Side-chain requirements of a nanobody against an archaeal EVE domain

An aspartate, set between two glutamates at the start of a helix, is the most distinctive residue of the site examined here. It belongs to an EVE domain-containing protein from a Candidatus Bathyarchaeota archaeon, the target of a nanobody (VHH) binder. None of the binders was made or assayed, and all structures and binding effects are computed predictions.

Target sequence: MTSSSPPKNYVLRIVKEEWCQRVFSTKRYFPGVPRRWNPGDMIFLVHKVGKADSLIGYGVIEEFVEKEELPEDERRVCEEMGWRGVIVFNELYKIDPPVPVKDTILSAVEARGKYLHGYPLTDEQVESILRTVKAKVSLKEAR

Starting nanobody: EVQLVESGGGVVQPGGSLRLSCVASRIQYGLQFIAWYRQTPGNQRDWLATIEWAVKRLYADSVKGRFTVSRDNAKNTVYLQMNSLRPEDTALYYCRDGPNDYWGQGTLVTVSS

A model of the two together, with the target as the first chain:
């Protein structure tokens, strides 16, 4: 049963194409923004495709590993980059072709890029975005 | 799956130099996040250096100024240049793809007169 709830799901941007590849190959994302990353909550992944911020995937959080619990090579990079640790996805789906953010309820978000990063979503907003995506494309589960 | 292969180890005198190489069997995810570690018998692997897609190069204090990590994208290869080598640098050297938790088999460096 769905219910109205405070925002607990998020949009996260990926700036570099290589990091997009890494996220889908590893099911891991290194967040810099200070949010609660709870198991079962959802993340929409956005990357700029041409001139448009576009949904390239979404995933269900399995766990968040604090940087202090990571192997030293990863922990050191987190410290240098301002990343707080790593989100591990249980389920991760690629949206191909990407769906422009402007085609979803996120079209009302004024700021591009920066303000979209870490933007909070209610369960109801997640359902709305998923309906839009599923109407436009088939989802492919990442390995 | 990805396999990492280190090479370039050998015997060198104190004060000498060696260049280690780390090659991945696949290029599709690239060598975006590669670290170098070393290990002596009976000890944990010690982190030495990390290169994150040419954005950051990080070093342990024990090797800072003597070791340099770099990447050649055309060859899909990460290097560890080791200068001013000391007997305590004698170890088995590994490269690691951190996010994927892949390790190579290691290459032995012996610093001895």
């Amino acid at each position: 049963m769905t219910s109205s709830s405070p925002p607990k799901n998020y949009v996260l941007r990926i700036v570099k194409e290589e990091w997009c590849q890494r996220v889908f190959s590893t099911k891991r994302y290194f967040p810099g923004v200070p949010r609660r990353w709870n198991p079962g909550d959802m993340i929409f992944l956005v990357h700029k495709v041409g001139k448009a911020d576009s949904l390239i995937g979404y995933g269900v959080i399995e766990e968040f590993v604090e940087k202090e619990e990571l192997p030293e090579d990863e922990r050191r990079v987190c410290e240098e980059m301002g990343w707080r640790g790593v989100i591990v996805f249980n389920e991760l789906y690629k949206i191909d072709p990407p769906v422009p953010v402007k085609d979803t309820i996120l079209s009302a978000v004024e700021a591009r890029g920066k303000y979209l990063h870490g933007y909070p979503l209610t369960d109801e907003q997640v359902e709305s975005i998923l309906r839009t995506v599923k109407a436009k494309v088939s989802l492919k589960e990442a390995r | 799956e990805v396999q990492l292969v280190e090479s370039g180890g050998g015997v060198v005198q104190p004060g000498g130099s060696l260049r280690l190489s780390c090659v991945a069997s696949r290029i599709q995810y690239g060598l975006q996040f590669i670290a170098w570690y070393r290990q002596t018998p009976g000890n944990q692997r010690d982190w030495l250096a990390t290169i994150e897609w040419a954005v950051k190069r990080l070093y342990a204090d024990s090797v800072k100024g003597r070791f340099t990590v770099s990447r050649d994208n055309a060859k899909n290869t990460v290097y560890l240049q080791m200068n001013s080598l000391r007997p305590e640098d004698t170890a088995l050297y590994y490269c690691r793809d951190g996010p994927n938790d892949y390790w190579g088999q290691g290459t032995l460096v012996t610093v001895s007169s």

Residues are numbered sequentially along each chain, without an antibody numbering scheme. In the starting model, the target's aspartate, D73, was surrounded by the binder's F33, A35, Y37, W47 and R96. The binder's CDR2 reached the target's V77, E80 and M81 further along that helix, as well as E18, W19 and R22, while its CDR3 met R22, R28 and F30. At each step, a script made substitutions in the best design so far, termed the reference.

Step 1. By the model's reckoning, the variant carrying A35P, L58V and G98R was a weaker binder than the reference. The binder's A35 in CDR1 had rested against the target's D73, L58 in CDR2 had covered R76, V77 and E80, and G98 in CDR3 had only grazed R28, D73 and E74. The variant could not be placed with confidence. Proline may have disturbed the backbone, valine has less reach than leucine, and arginine needs far more room than glycine, but these effects could not be separated.

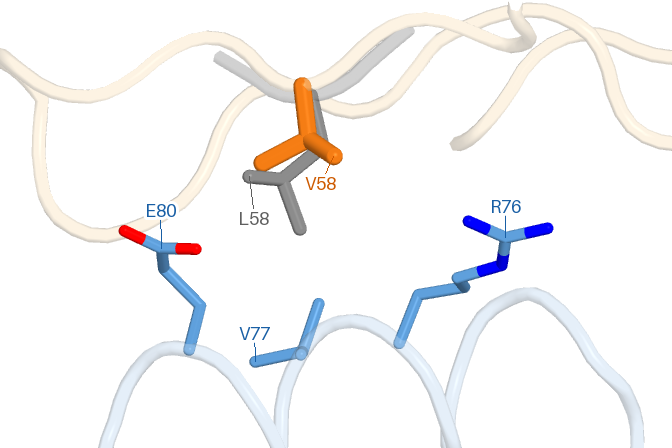
L58V beside the target's R76, V77 and E80, with the variant superposed on the earlier pose; in the close-ups, old side chains are gray, new ones orange and target residues blue. Only one of the repeated predictions is pictured each time, with dashes for its possible hydrogen bonds; the text follows the consensus of the predictions, so the two can differ.

Step 2. N100G, in CDR3, was computed against the reference, and the outcome was positive for binding. The asparagine had lightly brushed the target's S25 and T26, and the glycine was in equally faint contact with T26 and R28. The larger changes lay elsewhere: the binder's Y29 settled against the target's Q21, R22 and S25, while its E52 lost a hydrogen bond to W19. Glycine's small size and backbone freedom may have let the loops seat differently. This variant became the reference.

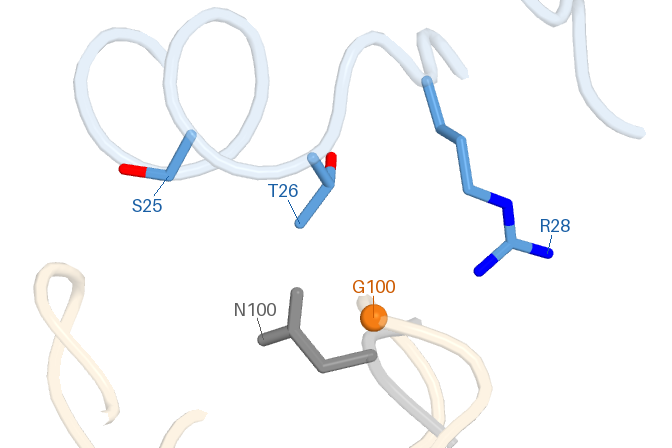
N100G with the target's S25, T26 and R28.

Step 3. With P99F, the predicted association of the binder with the target seemed to deteriorate sharply. The CDR3 proline had lain against the target's R22 and formed a backbone hydrogen bond to R28, whereas the phenylalanine variant had no reliable pose. In this version of the loop, proline's rigidity may have been needed, or the larger ring may have lacked room. Proline was retained.

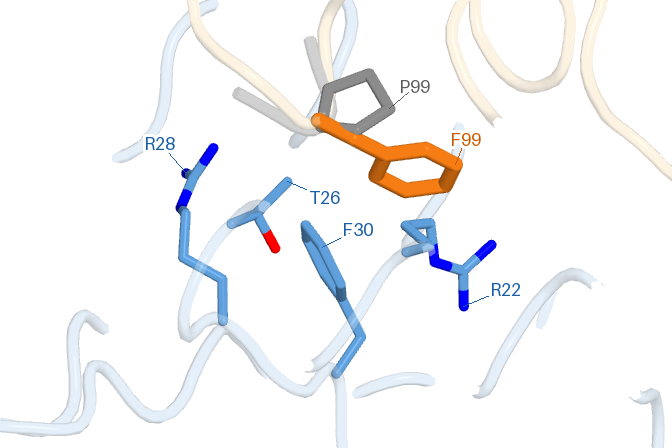
P99F with the target's R22, T26, R28 and F30.

Step 4. The model suggested that R96H left affinity for the target far lower than before. This CDR3 arginine had contacted the target's P71 and D73 and made salt bridges with D73 and E74, although it also lay near the like-charged R28. No dependable pose emerged with histidine. Being shorter and mostly neutral, histidine presumably could not replace those ion pairs in the loop as it then stood, and the reference kept arginine.

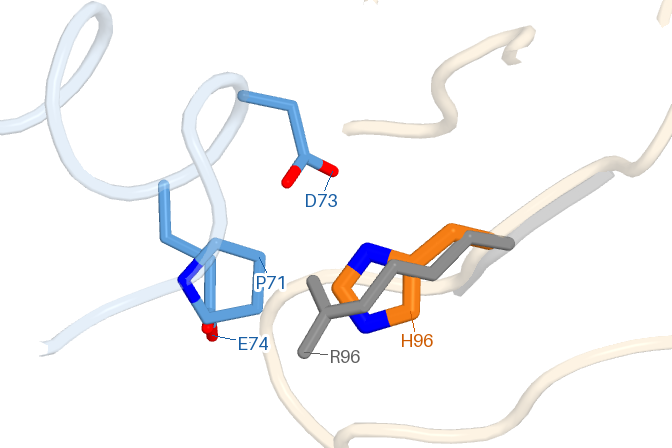
R96H with the target's P71, D73 and E74.

Step 5. Y29L, when placed in the reference, unfavorably shifted predicted binding. The CDR1 tyrosine had spread across the target's Q21, R22, S25 and T26, but leucine held no consistent contact. The binder's Q32 also lost hydrogen bonds to R22 and the backbone of E18. New contacts, from the binder's L31 to Q21 and its F33 to R22 and F30, evidently did not compensate. A broad ring with a polar tip probably suited this polar helix face better than a branched aliphatic group, and tyrosine stayed.

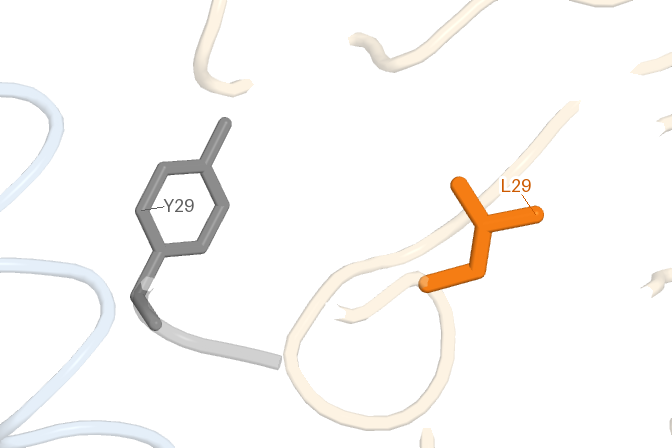
Y29L, with the old binder superposed on the new pose and no target residue near enough to be drawn.

Step 6. After G98T, P99F and D101G, all in CDR3, predicted binding was tentatively judged improved. G98 had formed a backbone hydrogen bond to the target's R28, whereas T98 lay against D73 and E74 and hydrogen-bonded to D73. F99 kept proline's contacts with R22 and R28 and added F30, V77 and W83, a nonpolar group well suited to an aromatic ring. Position 101 remained peripheral, with D101 skimming R28 and G101 skimming R28 and E74.

Elsewhere, the binder's G100 gained a backbone hydrogen bond to R28, while its Q32 lost contacts with E18 and R22, and its F33 with E74. Since P99F alone had been unfavorable, the ring apparently needed one or both accompanying substitutions, and none of the three could take sole credit. All were carried into the new reference.

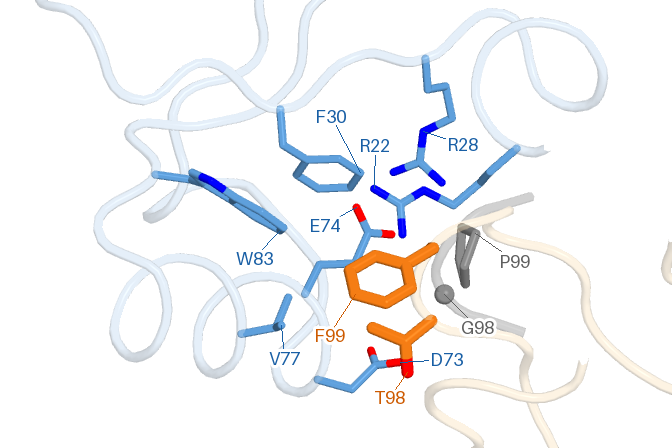
P99F and G98T with the target's R22, R28, F30, D73, E74, V77 and W83.

Step 7. The variant combining Y29W, T98E and F99T was, by the model's estimate, a much weaker binder than the reference. Its position on the target was uncertain, so nothing could be confirmed in place of the binder's Y29 on the Q21–T26 stretch, T98 at D73, or F99 in the nonpolar patch. Glutamate would bring negative charge toward the target's D73 and E74, threonine would cover less than phenylalanine, and tryptophan might be too bulky. Any of these could have contributed, and none was kept.

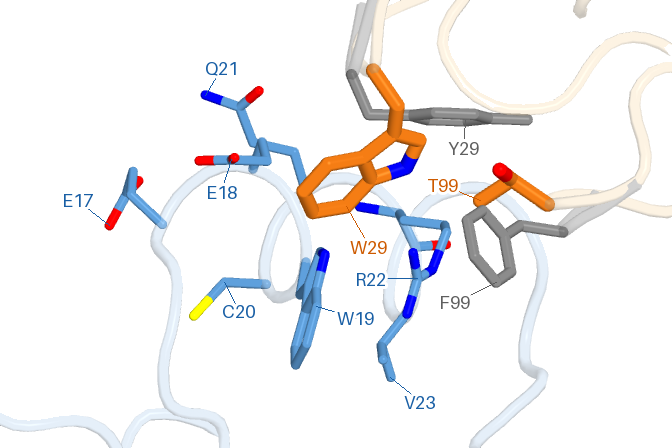
Y29W and F99T with the target's E17 through V23, the variant superposed on the earlier pose.

Step 8. Computed against the reference, G100Q was strongly negative for binding. The glycine's backbone had hydrogen-bonded to the target's R28, and with glutamine the model found no convincing arrangement of the complex. Together with the earlier gain on removing asparagine, this suggested that the loop had little room for a side chain here, or needed a conformation that glycine adopts most easily. Glycine remained.

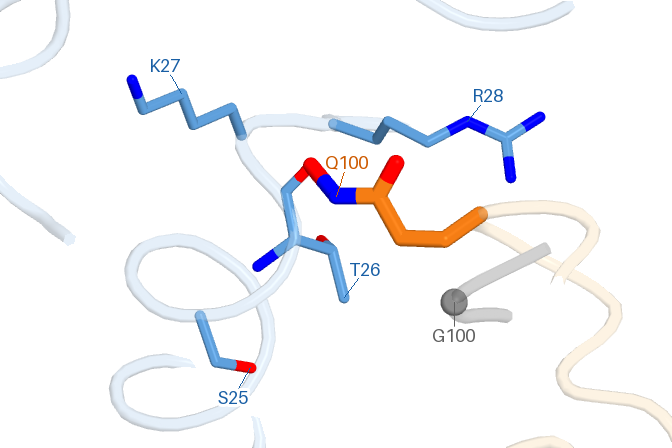
G100Q with the target's S25, T26, K27 and R28.

Step 9. With K56Y, the modelled association appeared to weaken greatly. The CDR2 lysine had formed a salt bridge with the target's E80, and the tyrosine variant lacked a trustworthy pose. A neutral, rigid ring cannot reproduce the charge pairing of a flexible lysine, which may explain the loss. The substitution was discarded.

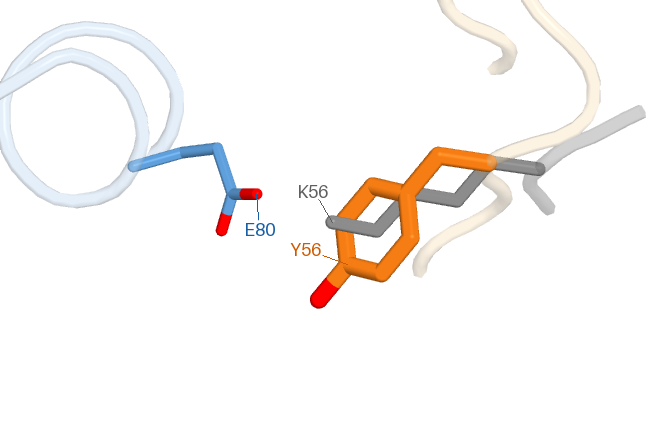
K56Y with the target's E80.

Step 10. According to the model, T98I left affinity far below that of the reference. The threonine had sat against the target's D73 and E74 and hydrogen-bonded to D73; the isoleucine variant could not be reliably positioned. Isoleucine shares threonine's branching but is larger and has no hydroxyl, so a small hydrogen-bond donor was probably the better fit beside these carboxylates. Threonine was kept.

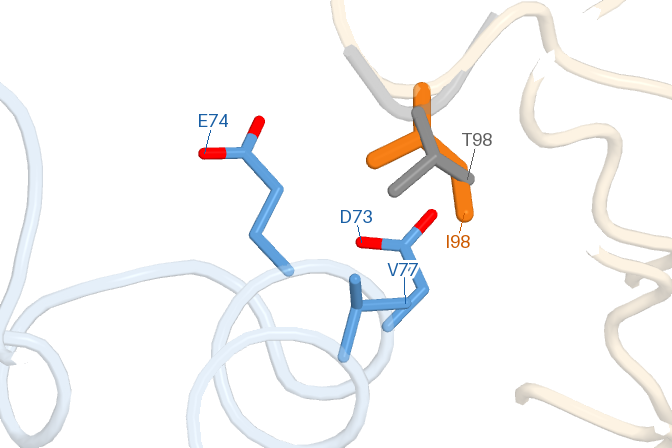
T98I with the target's D73, E74 and V77.

Step 11. R96G, F99S and G101P, introduced together, shifted predicted binding very unfavorably. No credible pose was obtained. Glycine removed the binder side chain that had paired with the target's D73 and E74, and serine removed the ring lying against R22, F30, V77 and W83. Proline would also stiffen a position that had only brushed R28 and E74. The loss was chemically unsurprising but could not be apportioned, and the reference stood.

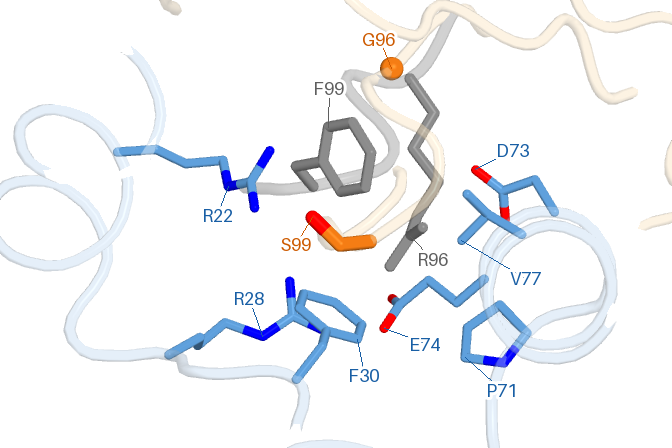
F99S and R96G with the target's R22, R28, F30, P71, D73, E74 and V77, the variant superposed on the earlier pose.

Step 12. Predicted binding after K56R, F99L and G101Y was, tentatively, much reduced. The model could not settle on a placement. Arginine preserved the charge with which the binder's K56 had met the target's E80, and leucine preserved the nonpolar character of F99, though without its flat ring. Tyrosine added considerable bulk at the lightly contacting position 101. The result therefore did not show whether either conservative substitution would be tolerated alone, and all three were dropped.

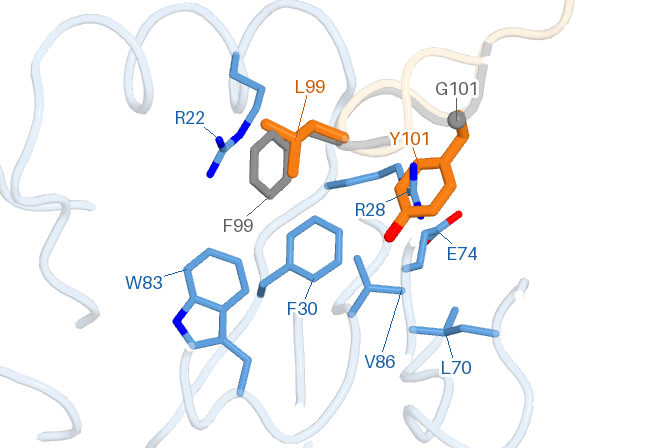
F99L and G101Y with the target's R22, R28, F30, L70, E74, W83 and V86, the variant superposed on the earlier pose.

Step 13. By the model's reckoning, the R96H variant was a far stronger binder than the reference. Histidine maintained arginine's contacts with the target's P71, D73 and E74, replaced the salt bridges with hydrogen bonds to D73 and E74, and no longer set a like charge beside R28. The binder's framework residue W103 came against P71, although its W47 lost contact with D73 and F99 lost its backbone hydrogen bond to R28.

The same substitution had been strongly unfavorable in step 4, and the two backgrounds differed only by G98T, P99F and D101G. With T98 and F99 providing further anchorage, a compact hydrogen-bonding ring may have fitted better than a long cation. This variant became the reference.

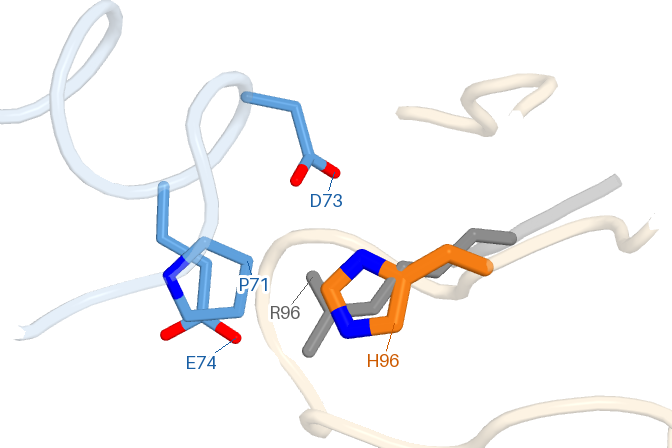
R96H with the target's P71, D73 and E74.

Step 14. The computed outcome of G100D was sharply negative for binding. Aspartate might have been expected to pair with the target's R28, to which the glycine backbone had hydrogen-bonded, but the variant had no well-defined pose. As with asparagine and glutamine, the cost of a side chain at this point in the loop apparently outweighed any polar attraction. Glycine was again retained.

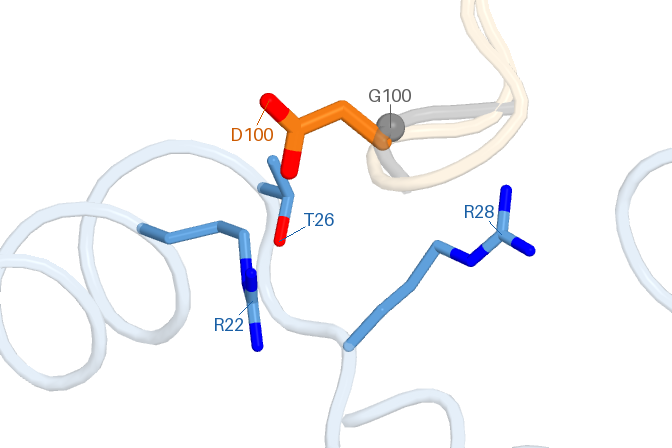
G100D with the target's R22, T26 and R28, the variant superposed on the earlier pose.

Step 15. With E52T, R57G and H96R, the predicted association seemed to deteriorate markedly. In CDR2, threonine removed a like charge near the target's E80 but made no lasting contact, and neither residue at position 57 engaged the target steadily. R96 restored salt bridges to D73 and E74, and the W47 and F99 contacts lost in step 13 returned, while the binder's F33 reached M81. However, the binder's W103 left P71 and its G100 lost the hydrogen bond to R28. Undoing R96H plausibly explained much of the decline, although the CDR2 substitutions were not isolated. The reference was unchanged.

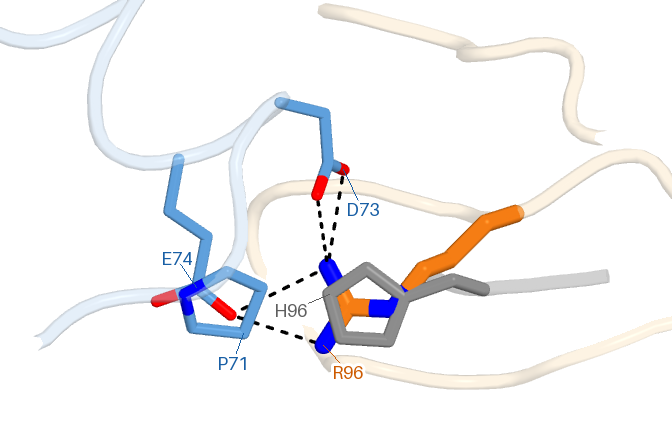
H96R with the target's P71, D73 and E74.

Step 16. The model suggested that Y102N left affinity about where it was. This CDR3 tyrosine had only grazed the target's S25 and T26, and asparagine made no persistent contact, while the binder's F99 regained its backbone hydrogen bond to R28. The position appeared to contribute little, and the reference kept tyrosine.

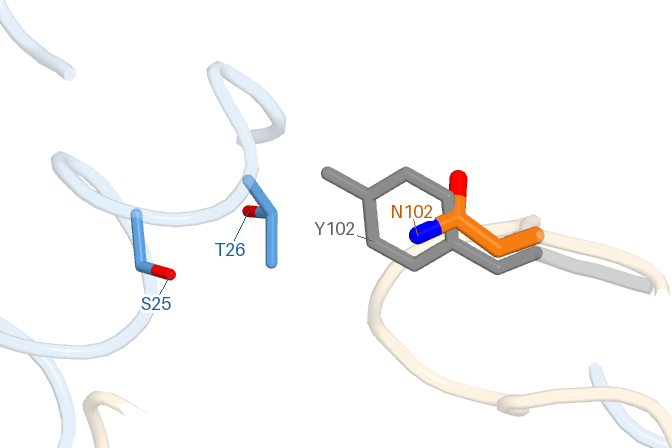
Y102N with the target's S25 and T26.

The best design overall was that of step 13, carrying R96H, G98T, P99F, N100G and D101G, all in CDR3. Its interface was modelled with confidence, and it was predicted to bind far better than the starting nanobody.

Final nanobody: EVQLVESGGGVVQPGGSLRLSCVASRIQYGLQFIAWYRQTPGNQRDWLATIEWAVKRLYADSVKGRFTVSRDNAKNTVYLQMNSLRPEDTALYYCHDTFGGYWGQGTLVTVSS

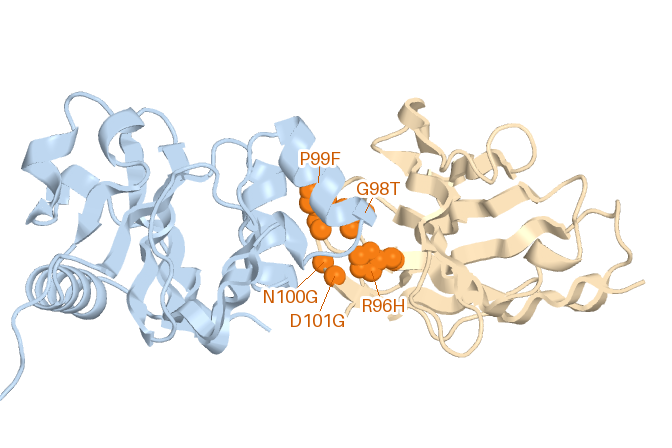
The whole final complex, with the target in pale blue, the binder in pale orange and the side chains that differ from the start as orange spheres.

The predictions favored a binder that surrounded the target's D73 and E74 with hydrogen-bonding side chains: H96 to both, and T98 and the framework Y37 to D73. The binder's A35 lay against D73, with W47 against E72 and R76, W103 against P71 and F33 against V77. Beyond this center, the favored arrangement had phenylalanine at 99 against the target's R22, F30, V77 and W83, glycine at 100 bonding through its backbone to R28, tyrosine at 29 across Q21, R22, S25 and T26, and lysine at 56 paired with E80.

The predictions disfavored asparagine, glutamine or aspartate at binder position 100, isoleucine at 98, leucine at 29 and tyrosine at 56, and were indifferent between tyrosine and asparagine at 102. They also favored treating CDR3 as a unit, since F99 was beneficial only alongside T98 and G101, and H96 only once all three were in place.